Editing an antibody Fv against a four helix bundle protein

Our target is a four helix bundle protein from an Acidobacteriota bacterium: MSESIVLTKAIKFALRIVALYRYLTDEKKEFVMSKQILLSGAFIAKHVNAALHARSREAFASEMYVALQKALETQLWLLLLNEAKFISNEQHQSMKDDCVEMIKLTSSISKTSHQNE

Our starting Fv, numbered sequentially along each chain (H: heavy, L: light, target residues unprefixed): VH: EVQLVESGGGLVQPGGSLRLSCAASGFTFSDYYMNWVRQAPGKGLEWVGEIKSDNDNYTTHYAESVKGRFTISRDDSKNSLYLQMNSLKTEDTAVYYCARILRPYGHFLLPPGQDDPWGQGTTVTVSS VL: DIVMTQTPLSLSVTPGQPASISCKSSQSLVRNSGLTFLNWVLQKPGQSPQRLIYEVSNRSSGVPDRFSGSGSGTDFTLKISRVEAEDVGVYYCMQLYGDYTFGQGTKLEIK

In silico complex, binder last:
Amino acid sequence: MSESIVLTKAIKFALRIVALYRYLTDEKKEFVMSKQILLSGAFIAKHVNAALHARSREAFASEMYVALQKALETQLWLLLLNEAKFISNEQHQSMKDDCVEMIKLTSSISKTSHQNE
Amino acid sequence: EVQLVESGGGLVQPGGSLRLSCAASGFTFSDYYMNWVRQAPGKGLEWVGEIKSDNDNYTTHYAESVKGRFTISRDDSKNSLYLQMNSLKTEDTAVYYCARILRPYGHFLLPPGQDDPWGQGTTVTVSS
Amino acid sequence: DIVMTQTPLSLSVTPGQPASISCKSSQSLVRNSGLTFLNWVLQKPGQSPQRLIYEVSNRSSGVPDRFSGSGSGTDFTLKISRVEAEDVGVYYCMQLYGDYTFGQGTKLEIK
Repeated sequence: MSESIVLTKAIKFALRIVALYRYLTDEKKEFVMSKQILLSGAFIAKHVNAALHARSREAFASEMYVALQKALETQLWLLLLNEAKFISNEQHQSMKDDCVEMIKLTSSISKTSHQNE
Repeated sequence: EVQLVESGGGLVQPGGSLRLSCAASGFTFSDYYMNWVRQAPGKGLEWVGEIKSDNDNYTTHYAESVKGRFTISRDDSKNSLYLQMNSLKTEDTAVYYCARILRPYGHFLLPPGQDDPWGQGTTVTVSS
Repeated sequence: DIVMTQTPLSLSVTPGQPASISCKSSQSLVRNSGLTFLNWVLQKPGQSPQRLIYEVSNRSSGVPDRFSGSGSGTDFTLKISRVEAEDVGVYYCMQLYGDYTFGQGTKLEIK
């Protein structure tokens, strides 16, 4: 998968996370977990973008690993939001599917970068 | 496919009562807010009320014109929505639709292409 | 309640010509999120209502691109670039900001 495709997908997911943040704060009056998931979910794209501008293979791999960690954290927040009844099962599943795709992409790229070193 | 089918309409005298049902299929009914909307003969659409999901403790909201007289309920195990109408007035004469209405946020939290399905409606006539 | 005012209430259009429907709300429909809580609904003759446009300008699945929505705050417009016979029906704007309310409806007919 091209790194530019990964960034495109990360940006699309970040926009869905922004929408989730707006929903939680505006409709559900949830202000704590919403802030955390905004940071973790949007930061996937931040670190993917930083990786694409990295000046070394080591910096690239490091940024992609951080992106993976942000994606894993985001998955946990989605689970907690659903368990606490702030999002529906269908909303959780739809957001989780995109989040799992980000986990797979960032994990695969991080692993491939390491092996080629 | 998503389907909503209303039933229970009929003729009733002013001051009477009537209970409408809406059978839902083709989607996870328990995850969605549900609405009743009515249309008087030759008139426009009028929202009647909304019932939220279990996540929101099934809270309800009603149009001022029906508040205190109408009660919305649901049974998620039967995929069914209900409208209990009491103290009926002639101005309650209408076709009653059940509808799944998605707020703007839902389009970003769900897969693209989500619809707002409406039933075919059931007719309530309130006359002497 | 938020009052939704549509103009015109009736519109007769020659096929192939454009049509425009105005909708004004008694207050802003924009929430702190920046999203605008306005939809357009079409009821074709003998049919149940169907959502045409959501959040001002987004076409529902299957809606042709000759339909476009625009506007902001309190003023909204639905445009049909080239009216076709199947476009006949009653068009409602609908606000979802508070307890839902509809405009009076605009009946579109072919001349």

All the structures and binding effects here are computed, and none has been measured.

1. We begin with G to E at position H:106, which is predicted to improve binding. The glycine has no lasting contact, and the glutamate only grazes Q91. Elsewhere, H:D31 stops packing against E90 and gains a hydrogen bond to the N89 backbone, so the benefit may be indirect. This mutant becomes the current lead.

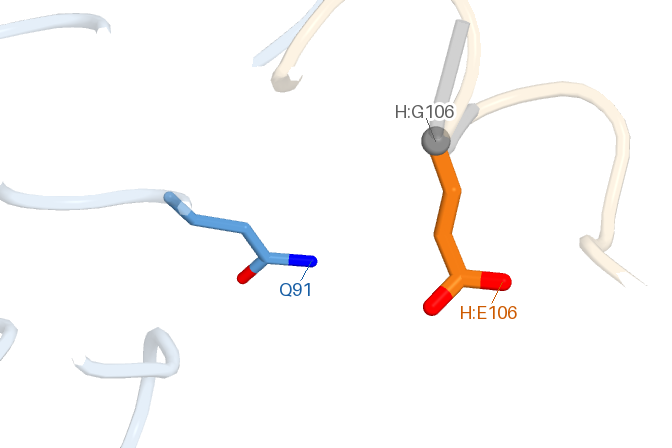
G to E at position H:106 near Q91, with the old residue gray, the new one orange and the target blue. Here and below, any dashes link polar atoms that lie close in one sampled model; the description keeps to bonds found in a majority of the models.

2. Next comes Y to W at position H:105, and predicted binding is about unchanged. The tyrosine rests against Y23 and E27 and hydrogen-bonds to D26, while the tryptophan keeps only Y23. Perhaps an aromatic ring against Y23 suffices in this setting. We keep the tyrosine.

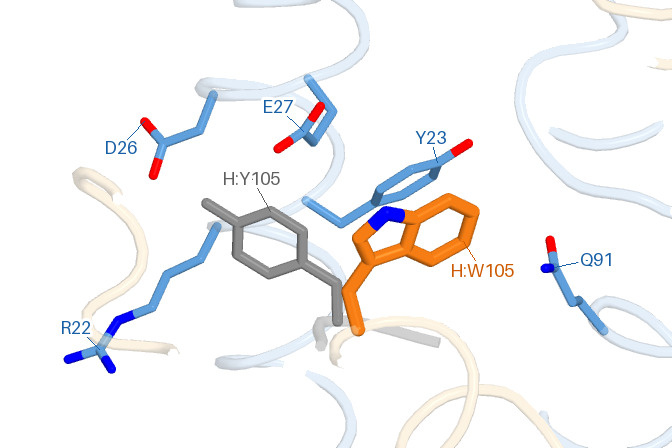
Y to W at position H:105, with R22, Y23, D26 and E27.

3. This mutant pairs D to Q at position H:56 with L to T at position H:109, for a large predicted loss. In the current lead, H:D56 forms a salt bridge with K28, and H:L109 lies against L20, Y23 and Q91. The mutant cannot be placed reliably, so its contacts are unknown. Losing either the charge or the hydrophobic bulk could matter, and we take neither edit.

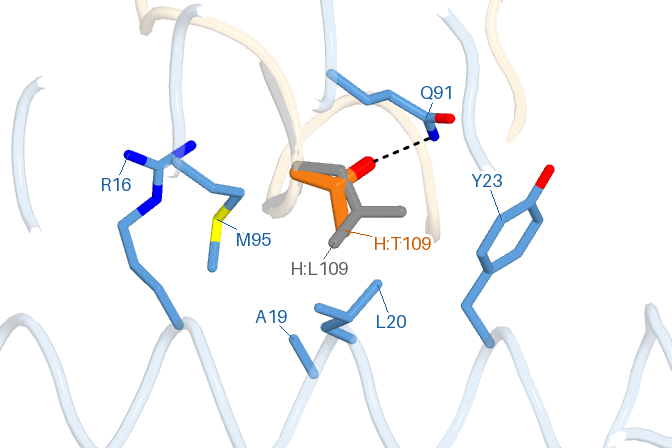
L to T at position H:109, with A19, L20, Y23 and Q91.

4. With D to I at position H:56 alone, the Fv is expected to be a much weaker binder. Isoleucine cannot make the salt bridge to K28, which is a plausible cause, but we have no dependable model of the complex to check. The current lead stands.

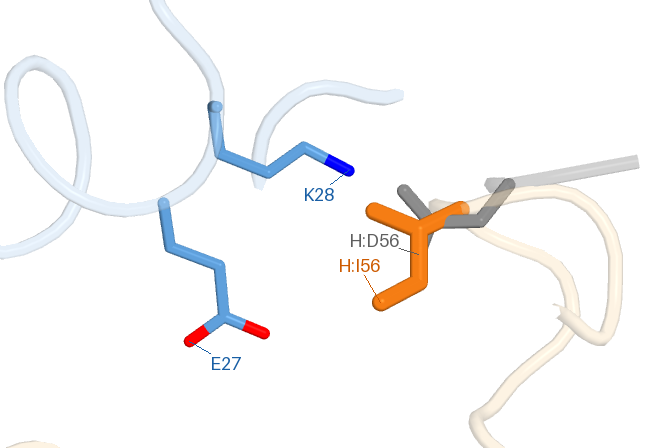
D to I at position H:56, beside E27 and K28.

5. Now take L to P at position H:110, N to S at position L:32 and S to G at position L:33. Together they are predicted to impair binding severely. H:L110 packs against E90 and Q91, whereas proline only brushes the target, and neighbouring H:P111 loses S94. The light chain gains hydrogen bonds, from H:-independent L:S32 to D26 and from the L:G33 backbone to R22, but gives up packing on R22. Proline may distort the heavy loop, though its effect is not isolated. All three edits are dropped.

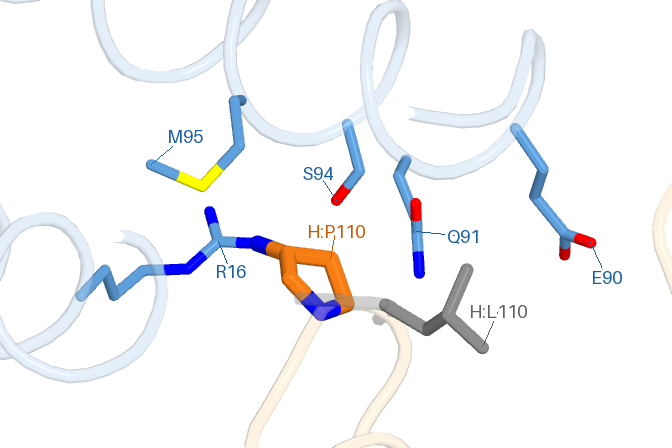
L to P at position H:110, with R16, E90, Q91 and S94.

6. Combining D to L at position H:54 with L to F at position H:109 gives a far poorer predicted binder. Phenylalanine keeps the old contacts and adds M95 and a backbone hydrogen bond to S94. But H:L54 finds nothing to replace the salt bridge to K85, H:T28 lets go of E90, and H:D31 loses its bond to N89. Those losses may outweigh the added packing, and we set this mutant aside.

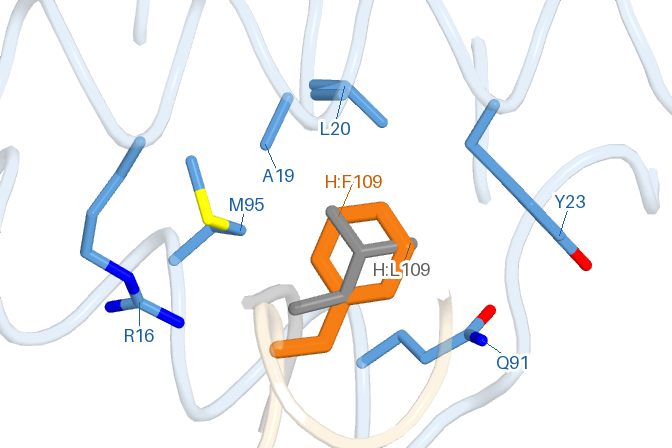
L to F at position H:109, with L20, Y23, Q91 and M95.

7. The single edit D to T at position H:31 is predicted to diminish binding sharply. The aspartate sits near the like charge of E90, yet it packs against S88 and N89 and hydrogen-bonds to the backbones of N89 and E90. These contacts may be worth more here than relief from repulsion, although the mutant's placement is too uncertain to tell. The current lead is unchanged.

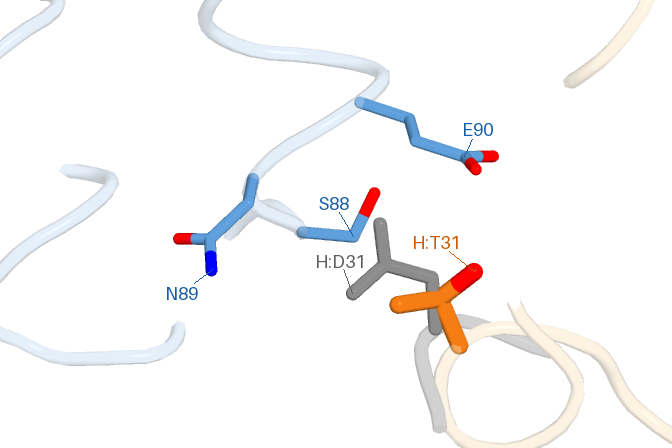
D to T at position H:31, with S88, N89 and E90.

8. Here we have F to H at position H:108, L to I at position H:109 and S to T at position L:33, and the result is a predicted gain. Histidine makes the same contacts as phenylalanine. Isoleucine, branched closer to the backbone, adds A19 and M95 to L20, Y23 and Q91. L:T33 adds a backbone hydrogen bond to R22, L:R31 gains a salt bridge to D26, and H:R103 packs against E27. A closer hydrophobic fit may contribute, but no one edit can claim the credit. All three enter the current lead.

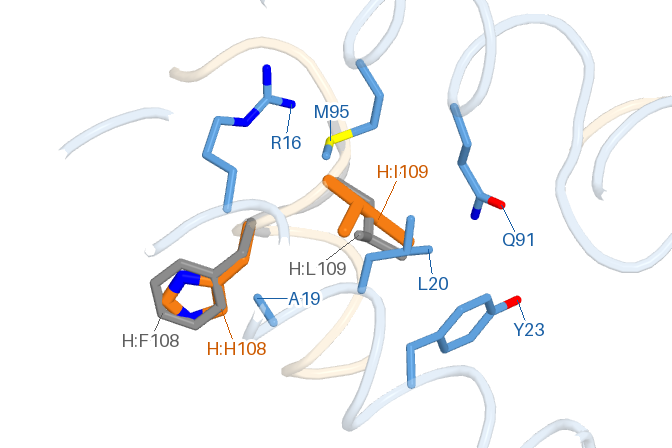
L to I at position H:109 and F to H at position H:108, with R16, A19, L20, Y23 and M95.

9. We try H to Y at position H:108, R to K at position L:31 and L to Y at position L:35, and predicted binding stays about level. H:Y108 preserves the A19 packing and the backbone bond to R16. The salt bridge from position L:31 moves from D26 to E27. L:Y35 gains packing against A19 and R22, while H:D31 loses it at N89 and H:R103 at E27. The changes may cancel, and none is kept.

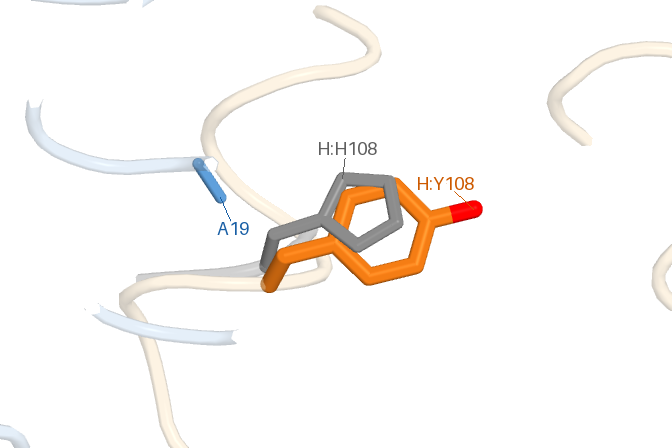
H to Y at position H:108, beside A19.

10. I to H at position H:109, together with P to L at position H:111, is predicted to impair binding greatly. Histidine retains R16 and A19 but gives up L20, Y23, Q91 and M95, and H:H108 loses its contacts too. H:L111 meets E90 and Q91 instead of S94, while H:L110 shifts onto L20 and Y23. A polar ring may suit this hydrophobic patch poorly, or the loop may need its proline. We discard both edits.

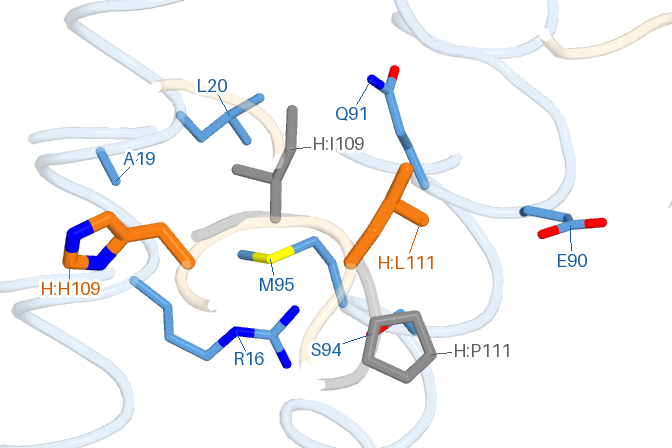
I to H at position H:109 and P to L at position H:111, with A19, L20, E90, Q91 and S94.

11. The mutant with T to N at position H:28 and H to F at position H:108 is a better predicted binder. Threonine hydrogen-bonds to E90 and packs against it, whereas asparagine hardly reaches it. The restored phenylalanine meets R16 and A19 just as histidine does. The contacts do not explain this result, but both edits join the current lead.

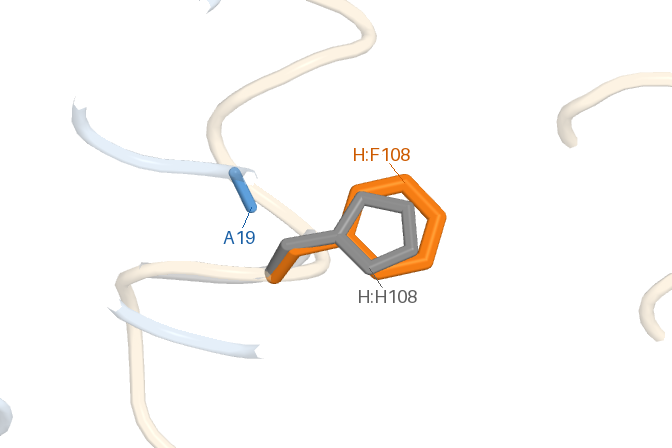
H to F at position H:108, beside A19.

12. We revisit D to T at position H:31 and Y to W at position H:105, now together, and see a large predicted loss. Threonine keeps only S88, and tryptophan loses the R22 packing and the hydrogen bond to D26. H:E106 also loses a hydrogen bond to Q91. A new salt bridge from H:K52 to E27 apparently cannot compensate, and neither edit goes forward.

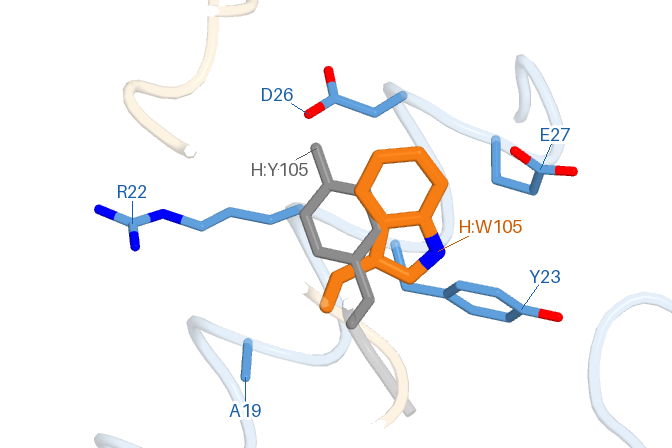
Y to W at position H:105, with A19, R22, Y23, D26 and E27.

13. On its own, Y to W at position H:105 makes the current lead a much poorer predicted binder. Both rings lie against R22, Y23, D26 and E27, and H:K52 again gains its salt bridge, but the hydrogen bond to D26 disappears. That bond also disappears in mutant 2 at little cost, so the penalty seems to depend on the surrounding sequence. Tyrosine stays.

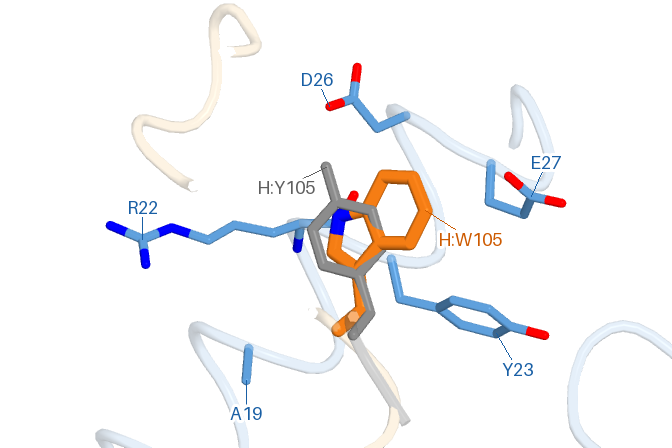
Y to W at position H:105, beside R22, Y23, D26 and E27.

14. Now combine D to T at position H:31, D to I at position H:56 and T to S at position L:33. The set is predicted to boost binding, and the Fv shifts on the target. H:T31 leaves N89 and E90, packs against K85, I87 and S88, and bonds to K28 through its backbone. H:I56 trades the salt bridge for packing against K28 and K29, presumably along their hydrocarbon stems. L:S33 keeps only packing against R22. H:N28 now engages S88 and N89, while H:D54 loses K85 and H:Y33 loses K28. Each heavy-chain edit alone brings a large predicted loss in an earlier lead, so the new placement may be what accommodates them. We keep all three edits.

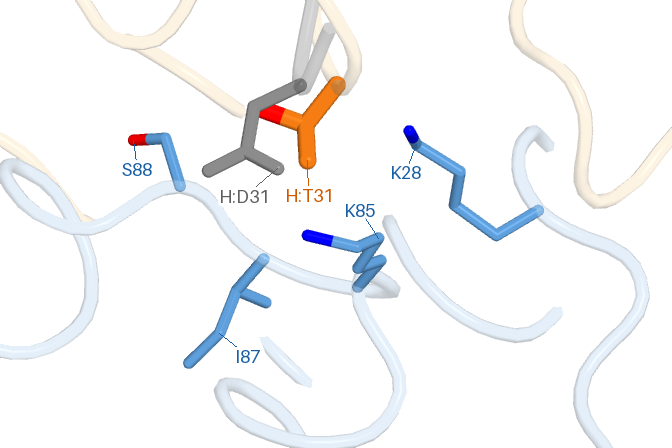
D to T at position H:31, with the old binder overlaid on the new pose, near K28, K85, I87 and S88.

Mutant 14 is the best overall, and it is expected to be a far stronger binder than the start. It carries H:N28, H:T31, H:I56, H:E106 and H:I109, with positions H:108 and L:33 back at their original residues.

Its sequence is: VH: EVQLVESGGGLVQPGGSLRLSCAASGFNFSTYYMNWVRQAPGKGLEWVGEIKSDNINYTTHYAESVKGRFTISRDDSKNSLYLQMNSLKTEDTAVYYCARILRPYEHFILPPGQDDPWGQGTTVTVSS VL: DIVMTQTPLSLSVTPGQPASISCKSSQSLVRNSGLTFLNWVLQKPGQSPQRLIYEVSNRSSGVPDRFSGSGSGTDFTLKISRVEAEDVGVYYCMQLYGDYTFGQGTKLEIK

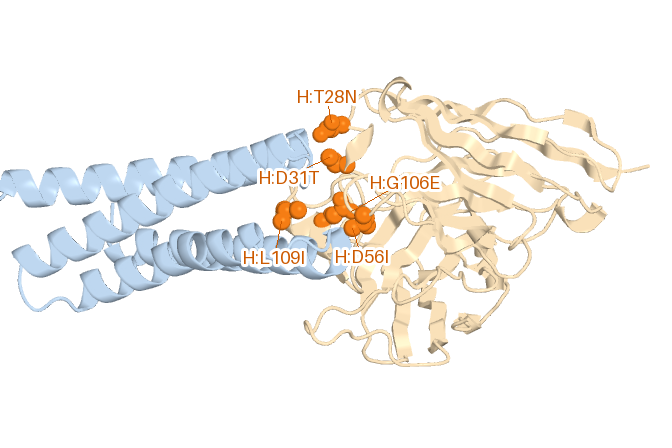
The final complex, with the target pale blue, the binder pale orange and side chains that differ from the start as orange spheres.

So what does this target want? The predictions favor an aliphatic side chain at H:109, isoleucine in the best design, against A19, L20, Y23, Q91 and M95. Around it they favor a ring at H:108 over A19, with its backbone bonded to R16, tyrosine at H:105 against R22 and Y23, and glutamate at H:106 hydrogen-bonding to Y23 and Q91. H:R103 pairs with E27, while H:L110 and H:P111 cover E90, Q91 and S94. Against the target's loops, they favor small polar residues at H:28 and H:31 and a hydrophobic one at H:56, taken as a set.

They argue against tryptophan at H:105 and against replacing either H:D31 or H:D56 alone. Polar residues or phenylalanine at H:109, proline at H:110 and leucine at H:111 also look risky, though we see each only alongside other edits.